How does a small protein hold on to a surface where greasy side chains lie among charged ones? This site on a DUF4254 domain-containing protein from Nocardia mixes helical leucines and aromatic rings with acidic and basic groups and the backbone of a loop. A binder has to cover the nonpolar parts without cutting polar groups off from both water and a partner.

The target sequence is: MIAPDHVRSVLPSKDELLAALRGHYLQGPLCVQAYGLSELHRLRRVEPTRAAEIDCFRSELVAEIDDWVGSQVAPGARGWPESLGAMFDRMAAASDHAFNLLMTIDPGSPRMHAAWTRLAELEIAYGELVAAVQDGRSRLPG

The starting binder, a 66-residue minibinder, is: MSKEEERFEERLREFAATFKDPEEQRLAIWAMYVFFPTKEELIEFMEPIRKGWGITKEELEEIEDS

Predicted starting complex, target first:
Amino acid sequence: MIAPDHVRSVLPSKDELLAALRGHYLQGPLCVQAYGLSELHRLRRVEPTRAAEIDCFRSELVAEIDDWVGSQVAPGARGWPESLGAMFDRMAAASDHAFNLLMTIDPGSPRMHAAWTRLAELEIAYGELVAAVQDGRSRLPG
Amino acid sequence: MSKEEERFEERLREFAATFKDPEEQRLAIWAMYVFFPTKEELIEFMEPIRKGWGITKEELEEIEDS
């Protein structure tokens, strides 16, 4: 395993994470977990009677992401939210919600536009987080 | 391409056509990126949509950078 100063290789880029959420890129670290979160949100939507079980699986993936980051990046080197896994989970949920509305409601509705705006905002926030995390440094710009 | 993928792309094209405001167009492009394997595939998909919006391919590519 390579030393913690390879933080960029530990976190997917914005583009890699977005591809991972749809299952189009699973080769990088955390990409399998991101895809898993996306699939769990889809399953929660189509099998709501399993919500409690699915929520447990989501919590495990969030913890896996957070444990991975904690094992690869020294605590004092971080400048991002306490739970990157929760951030991935939020993006996966927003992606599934936007996809579901696209397939089921009027494309001109305010609800459709709001869901896609929220997804875009999360993508921008993650991109800014990754850009702020440089080789050997971890911070979240204020 | 599967029938489900064709339906998704058709729906996405219908949704994209609802944006007339340049700022909303920028947000729509950013959100759509999650559903394409690469930037190049998104740009190719967006070709007829961007023409309808009246923006150039270069302008579309610059939205992603801002």

All structures and binding effects described here are computed, and none is measured.

At the start, binder helix 1 lies along target F99, L102, M103 and the loop around P107. Helix 2 meets target L18, W116, L119, A120 and I124. Each design is compared with the baseline, the best binder up to that point.

Binder T18, in helix 1, rests against target G108 and hydrogen-bonds to H113. Does T18K improve recognition of the target?

No, predicted recognition worsens. The variant has no reliable modelled placement, so its contacts are unknown. A long, charged lysine may be a poor substitute for a short side chain that hydrogen-bonds at close range. T18 stays.

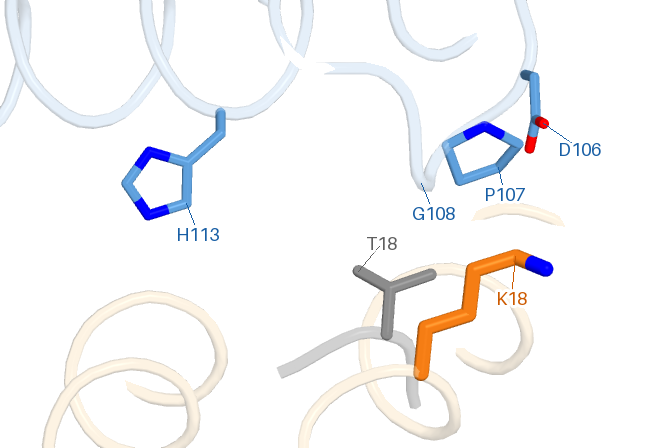
T18K is shown with the old side chain in gray, the new one in orange, and target D106, P107, G108 and H113 in blue. In every panel, a dashed line is a polar contact in that particular model; the text goes by what most predictions agree on, which may be fewer bonds.

Binder E24, in helix 2, only grazes target H113. Would you estimate that E24Y improves, impairs or maintains binding?

It likely impairs binding. The bound arrangement becomes uncertain, which leaves the cause open, though a bulky ring may suit this spot less well than a flexible carboxylate. The mutation is dropped.

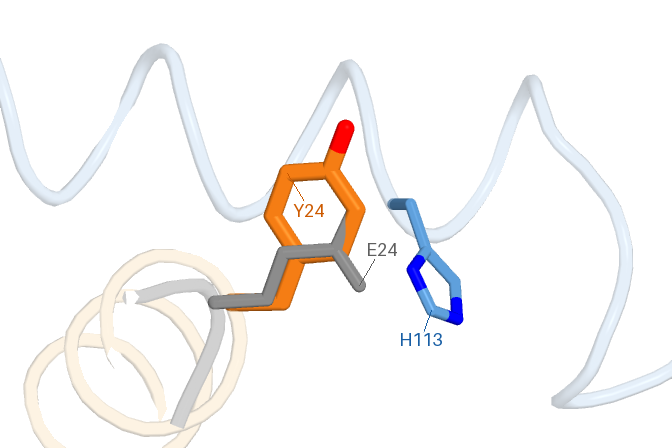
E24Y is shown near target H113, with the variant laid onto the earlier design's pose.

Binder F8, in helix 1, nestles against target F99, L102 and M103. Following F8L, how does the binder compare with the baseline?

It is predicted to bind comparably. Leucine keeps only the F99 contact. Elsewhere, binder V34 gains target F99 while binder L12 loses target W116. A smaller hydrophobic side chain appears adequate here, but with no advantage to it, F8 remains.

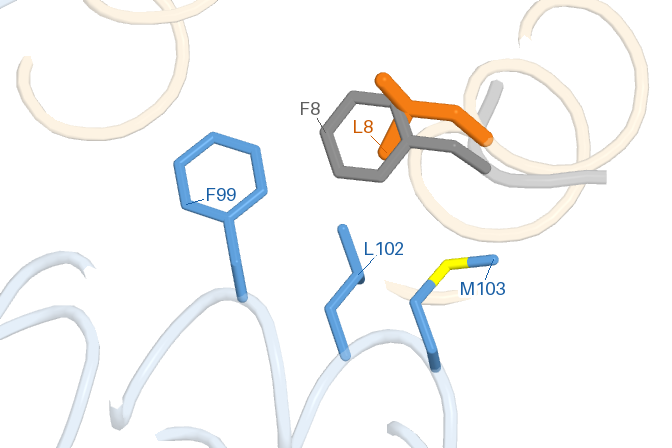
F8L is shown beside target F99, L102 and M103.

Binder W30, in helix 2, leans on target I124. Would W30K help or hurt the interaction?

It is predicted to help greatly. Lysine still lies against I124, and binder F35 gains contact with target S95. The new positive charge sits close to target K14, which would ordinarily be unfavorable, so the contacts do not readily explain the gain. Perhaps the slender lysine chain covers I124 while letting the helix settle better than a broad indole does. W30K enters the baseline.

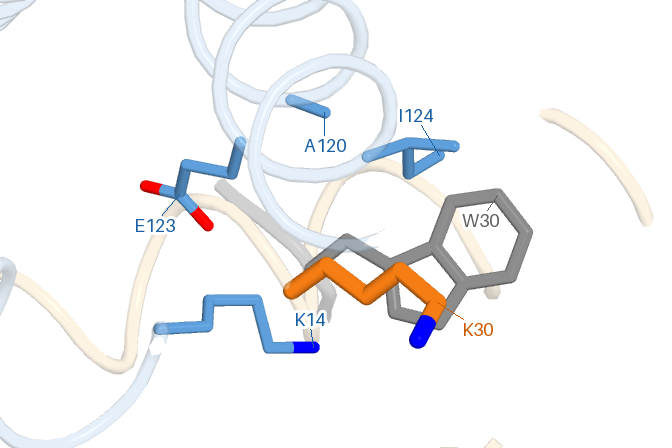
W30K is shown with target K14, A120, E123 and I124.

Binder E64, in helix 4, lies near target D15 in the starting design but has no persistent contact in the current baseline. True or false: with E64I, the binder no longer binds as well as the baseline?

False; it is predicted to bind far better. Isoleucine merely brushes target K14, so new packing hardly accounts for this. Removing a negative charge from the neighborhood of D15 may relieve repulsion, which can act without direct contact. E64I is carried forward alongside W30K.

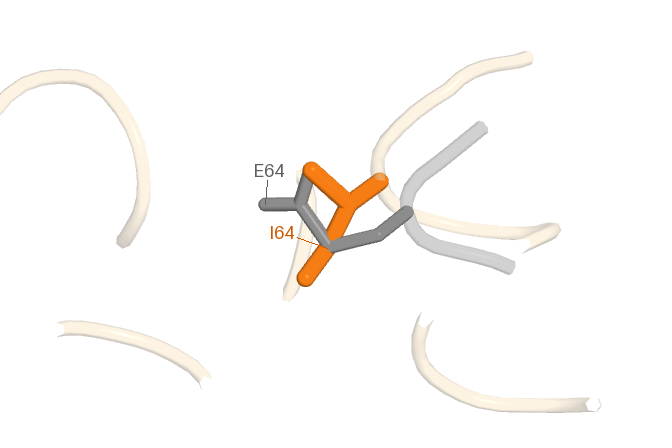
E64I is shown with no target residue close enough to be drawn.

Binder R11, in helix 1, lies against target L102 and hydrogen-bonds to the backbone of L102 and I105. Would R11K make the binder better?

Probably not; predicted binding looks unchanged. Lysine loses the hydrogen bonds but keeps the packing against L102. This suggests that the hydrocarbon stretch common to both side chains does much of the work. R11 is retained.

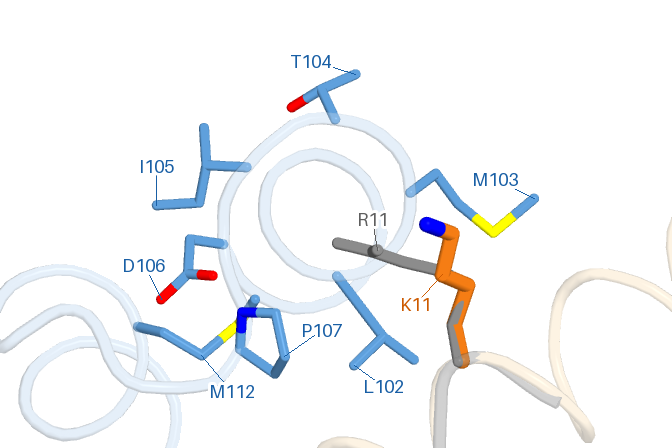
R11K is shown with target L102 through P107 and M112.

Binder F15, in helix 1, sits among target L102, P107, M112, H113 and W116. Does F15V confer better recognition?

No; predicted recognition is unaffected. Valine keeps all these partners except H113. Binder R11 gains target M103, binder T18 bonds to the backbone of target P107, and binder F19 reaches target W116, while binder A31 and F35 lose some packing. These shifts may offset one another. The baseline keeps F15.

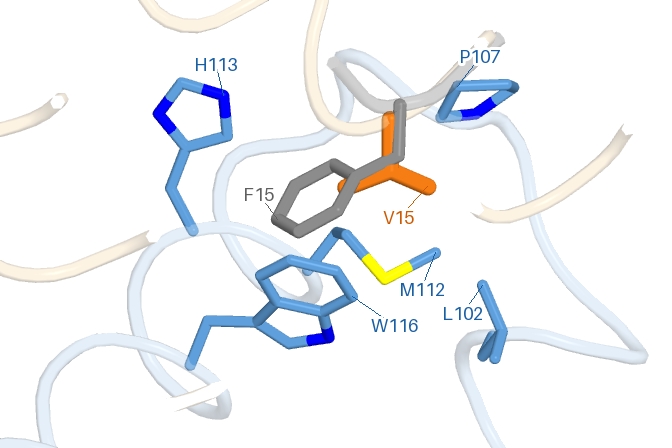
F15V is shown among target L102, P107, M112, H113 and W116.

Return to binder R11, with its packing on target L102 and its bonds to the backbone of L102 and I105. Would you expect R11V to improve, impair or maintain binding?

It likely impairs binding severely. No dependable bound structure emerges. One plausible reading is that valine, although hydrophobic, is too short to cover L102 as arginine and lysine do. The mutation is set aside.

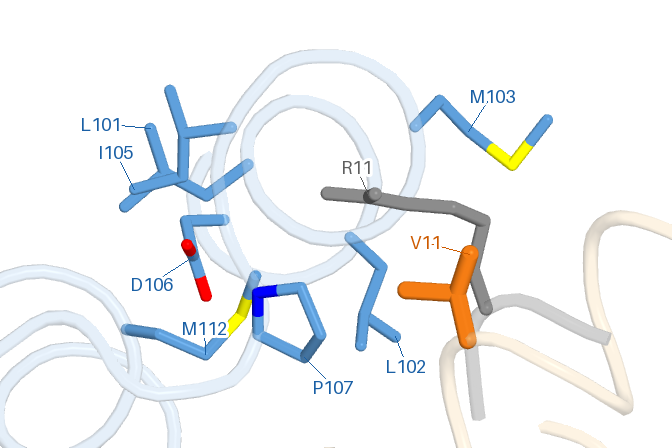
R11V is shown with nearby target residues including L102, M103, I105 and P107.

Binder Y33, in helix 2, rests on target D15 and L18. After Y33L, how does binding compare with the baseline?

It is computed to be about the same. Leucine holds on to L18 and gives up D15. Nearby, binder V34 trades target L119 for L21, and binder M32 loses target W116. An aliphatic side chain seems workable, given some repacking around it. Y33 stays.

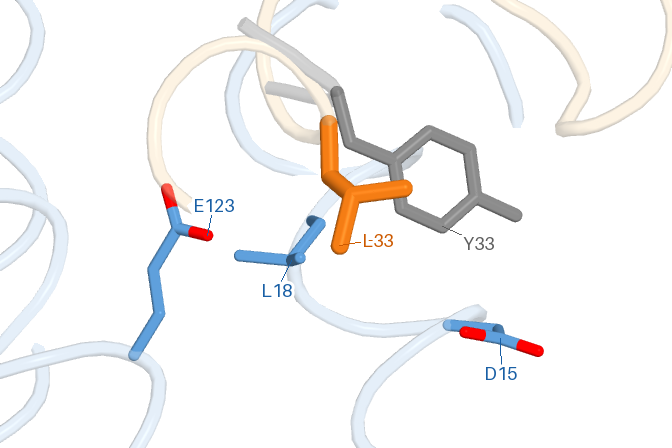
Y33L is shown with target D15, L18 and E123.

Binder E4, early in helix 1, makes only glancing contact with target F99 and M103. Would E4Y help or hurt?

The prediction is that it hurts. Tyrosine skims M103 and no longer touches F99. The mutation may give up a well-solvated, helix-friendly residue without burying the ring in return, though such faint contacts cannot settle the cause. E4 is kept.

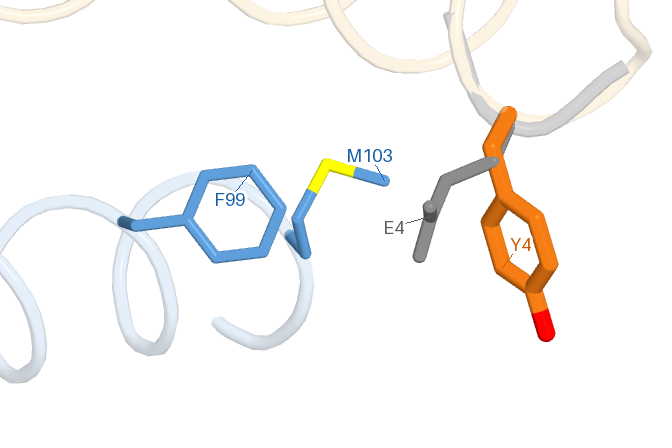
E4Y is shown near target F99 and M103.

Consider binder R11 again, reaching across target L102 to the backbone of L102 and I105. True or false: with R11D, the binder falls short of the baseline?

True, it is predicted to bind far less well, and it cannot be placed on the target with confidence. Aspartate offers little nonpolar surface to L102, and its negative charge would probably face backbone carbonyl oxygens, to which it cannot donate a hydrogen bond. The baseline is unchanged.

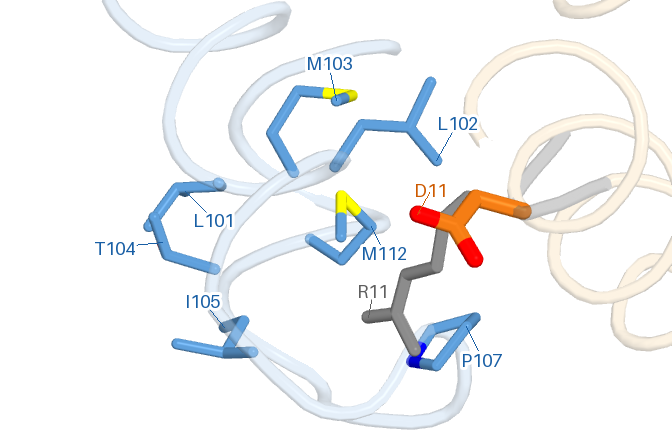
R11D is shown with nearby target residues including L102, T104, I105 and P107.

The ring of binder Y33 contacts target D15 and L18, and Y33F removes only its hydroxyl. Would that make the binder better?

Probably not; it looks worse in the prediction. Phenylalanine touches the same target residues, so the contacts leave the loss unexplained. Since leucine is tolerated, the hydroxyl cannot be essential in itself. Possibly a large ring beside D15 is better accommodated when it has a polar tip. Y33 remains.

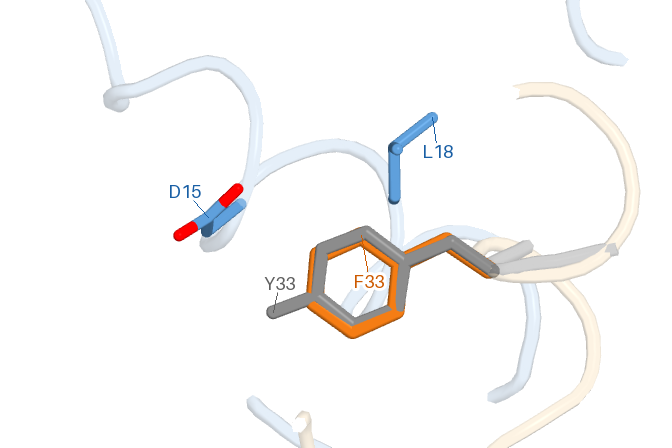
Y33F is shown beside target D15 and L18.

Binder F19, in the loop after helix 1, presses against target H113. Does F19V improve recognition of the target?

Yes, predicted recognition improves. Valine itself scarcely reaches H113, but binder E24 now packs against that histidine and hydrogen-bonds to it, and binder T18 gains a bond to the backbone of target P107. Removing the ring may make room for these polar contacts. F19V joins W30K and E64I in the baseline.

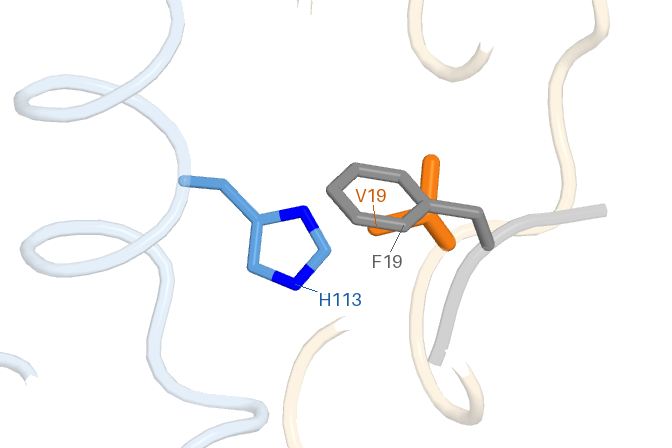
F19V is shown near target H113.

In this baseline, binder R11 still contacts target L102 and bonds to the backbone of L102 and I105. What is your estimate for R11I: improved, impaired or maintained binding?

Binding is likely maintained. Isoleucine loses the hydrogen bonds but lies against L102 and M103, and binder V34 gains contact with target R22. Isoleucine is only one carbon larger than valine, so sufficient nonpolar reach may be what matters, although the two are tested on different baselines. R11 stays.

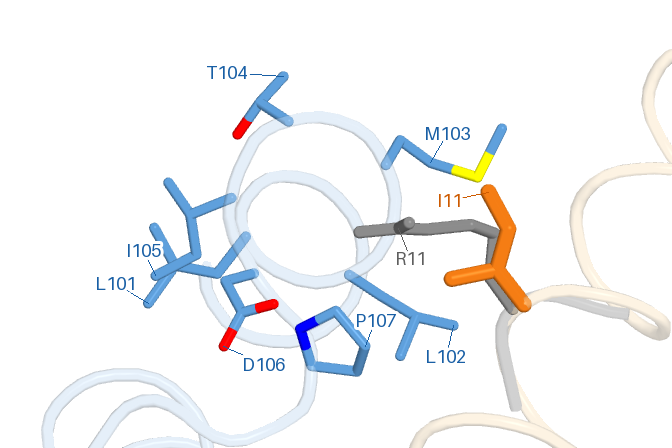
R11I is shown with target L101 through P107.

Binder A31, in helix 2, faces target W116, L119 and A120 and touches each. Would A31L help or hurt the interaction?

It is predicted to hurt badly. Leucine keeps W116 and reaches target L18 but loses L119 and A120. Binder E24 loses its hold on target H113, and binder T18 its bond to target P107, even as binder R11 gains packing on M103 and P107. The larger side chain probably acts as a wedge that shifts the whole interface. A31 is retained.

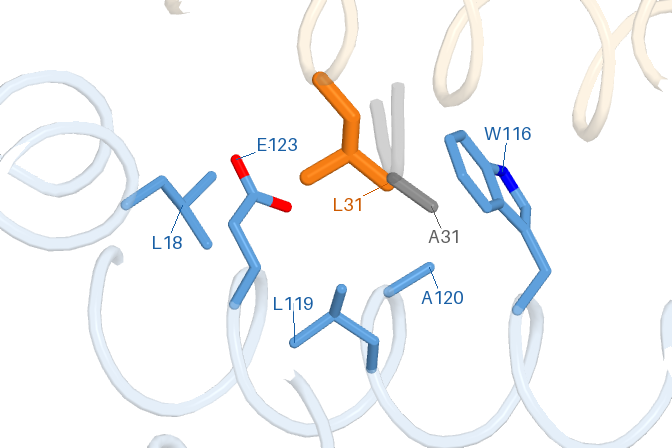
A31L is shown among target L18, W116, L119, A120 and E123.

Binder F15 now contacts target L102, M112, H113 and W116. Following F15L, how does the design compare with the baseline?

Its modelled binding is comparable. Leucine keeps L102 and W116, adds P107, and lets go of M112 and H113. Together with the valine result, this suggests that the pocket accepts nonpolar side chains of several sizes. F15 stays.

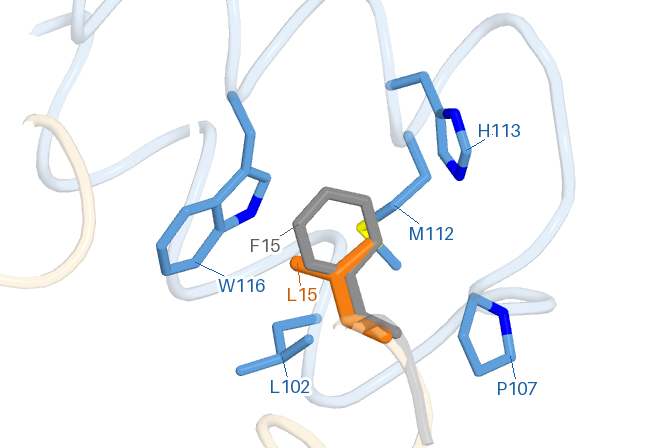
F15L is shown with target L102, P107, M112, H113 and W116.

Binder F8 still covers the patch formed by target F99, L102 and M103. Would F8R make the binder better?

Probably not; predicted binding looks far worse, and no trustworthy bound arrangement is found. Leucine is tolerated here, so the likelier problem is the cost of burying a charge against a greasy patch, more than the loss of the ring. The mutation is not kept.

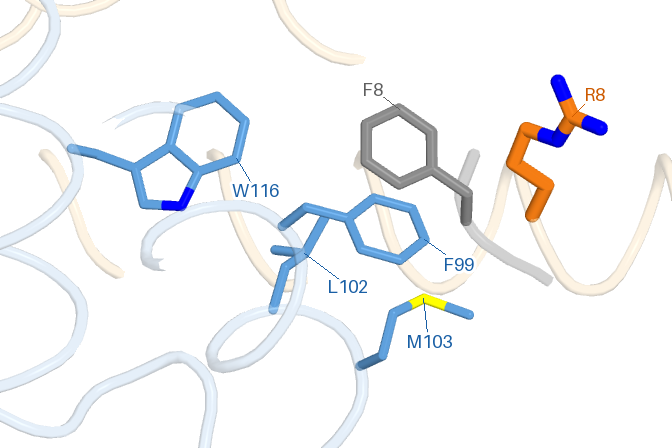
F8R is shown with target F99, L102, M103 and W116, with the variant laid onto the earlier design's pose.

The best design overall carries F19V, W30K and E64I, and it is predicted to bind far better than the start, with a confidently modelled interface.

Its sequence is: MSKEEERFEERLREFAATVKDPEEQRLAIKAMYVFFPTKEELIEFMEPIRKGWGITKEELEEIIDS

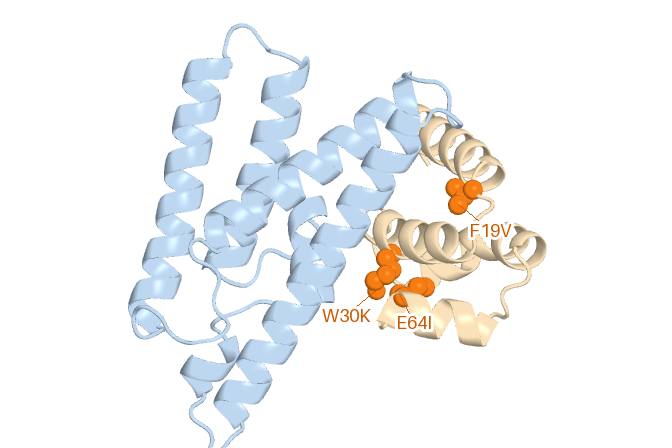
The whole final complex is shown with the target in pale blue, the binder in pale orange, and the side chains that differ from the start as orange spheres.

What, then, does this target want? The predictions favor a hydrophobic face on binder helix 1, where F8, L12 and F15 together cover target F99, L102, M103, M112 and W116. Leucine can serve at binder position 8, and leucine or valine at 15. Position 11 seems to need enough hydrocarbon to reach target L102, which arginine, lysine and isoleucine all supply. Around target H113, the favored combination is binder T18 and E24 as hydrogen-bond partners, with a compact valine at 19.

On binder helix 2, the predictions favor a small alanine at 31 against target W116, L119 and A120, lysine over tryptophan at 30, and tyrosine or leucine at 33. Binder V34 and F35 extend the nonpolar face, and the surrounding backbone hydrogen-bonds to target R22, though those two side chains are not varied. At binder position 64, near target K14 and D15, isoleucine is strongly preferred to glutamate.

The largest predicted penalties, and so the first things to avoid, are arginine at binder position 8, a short or acidic side chain at 11, and added bulk at 31. Lysine at 18, tyrosine at 4 or 24, and phenylalanine at 33 are also disfavored.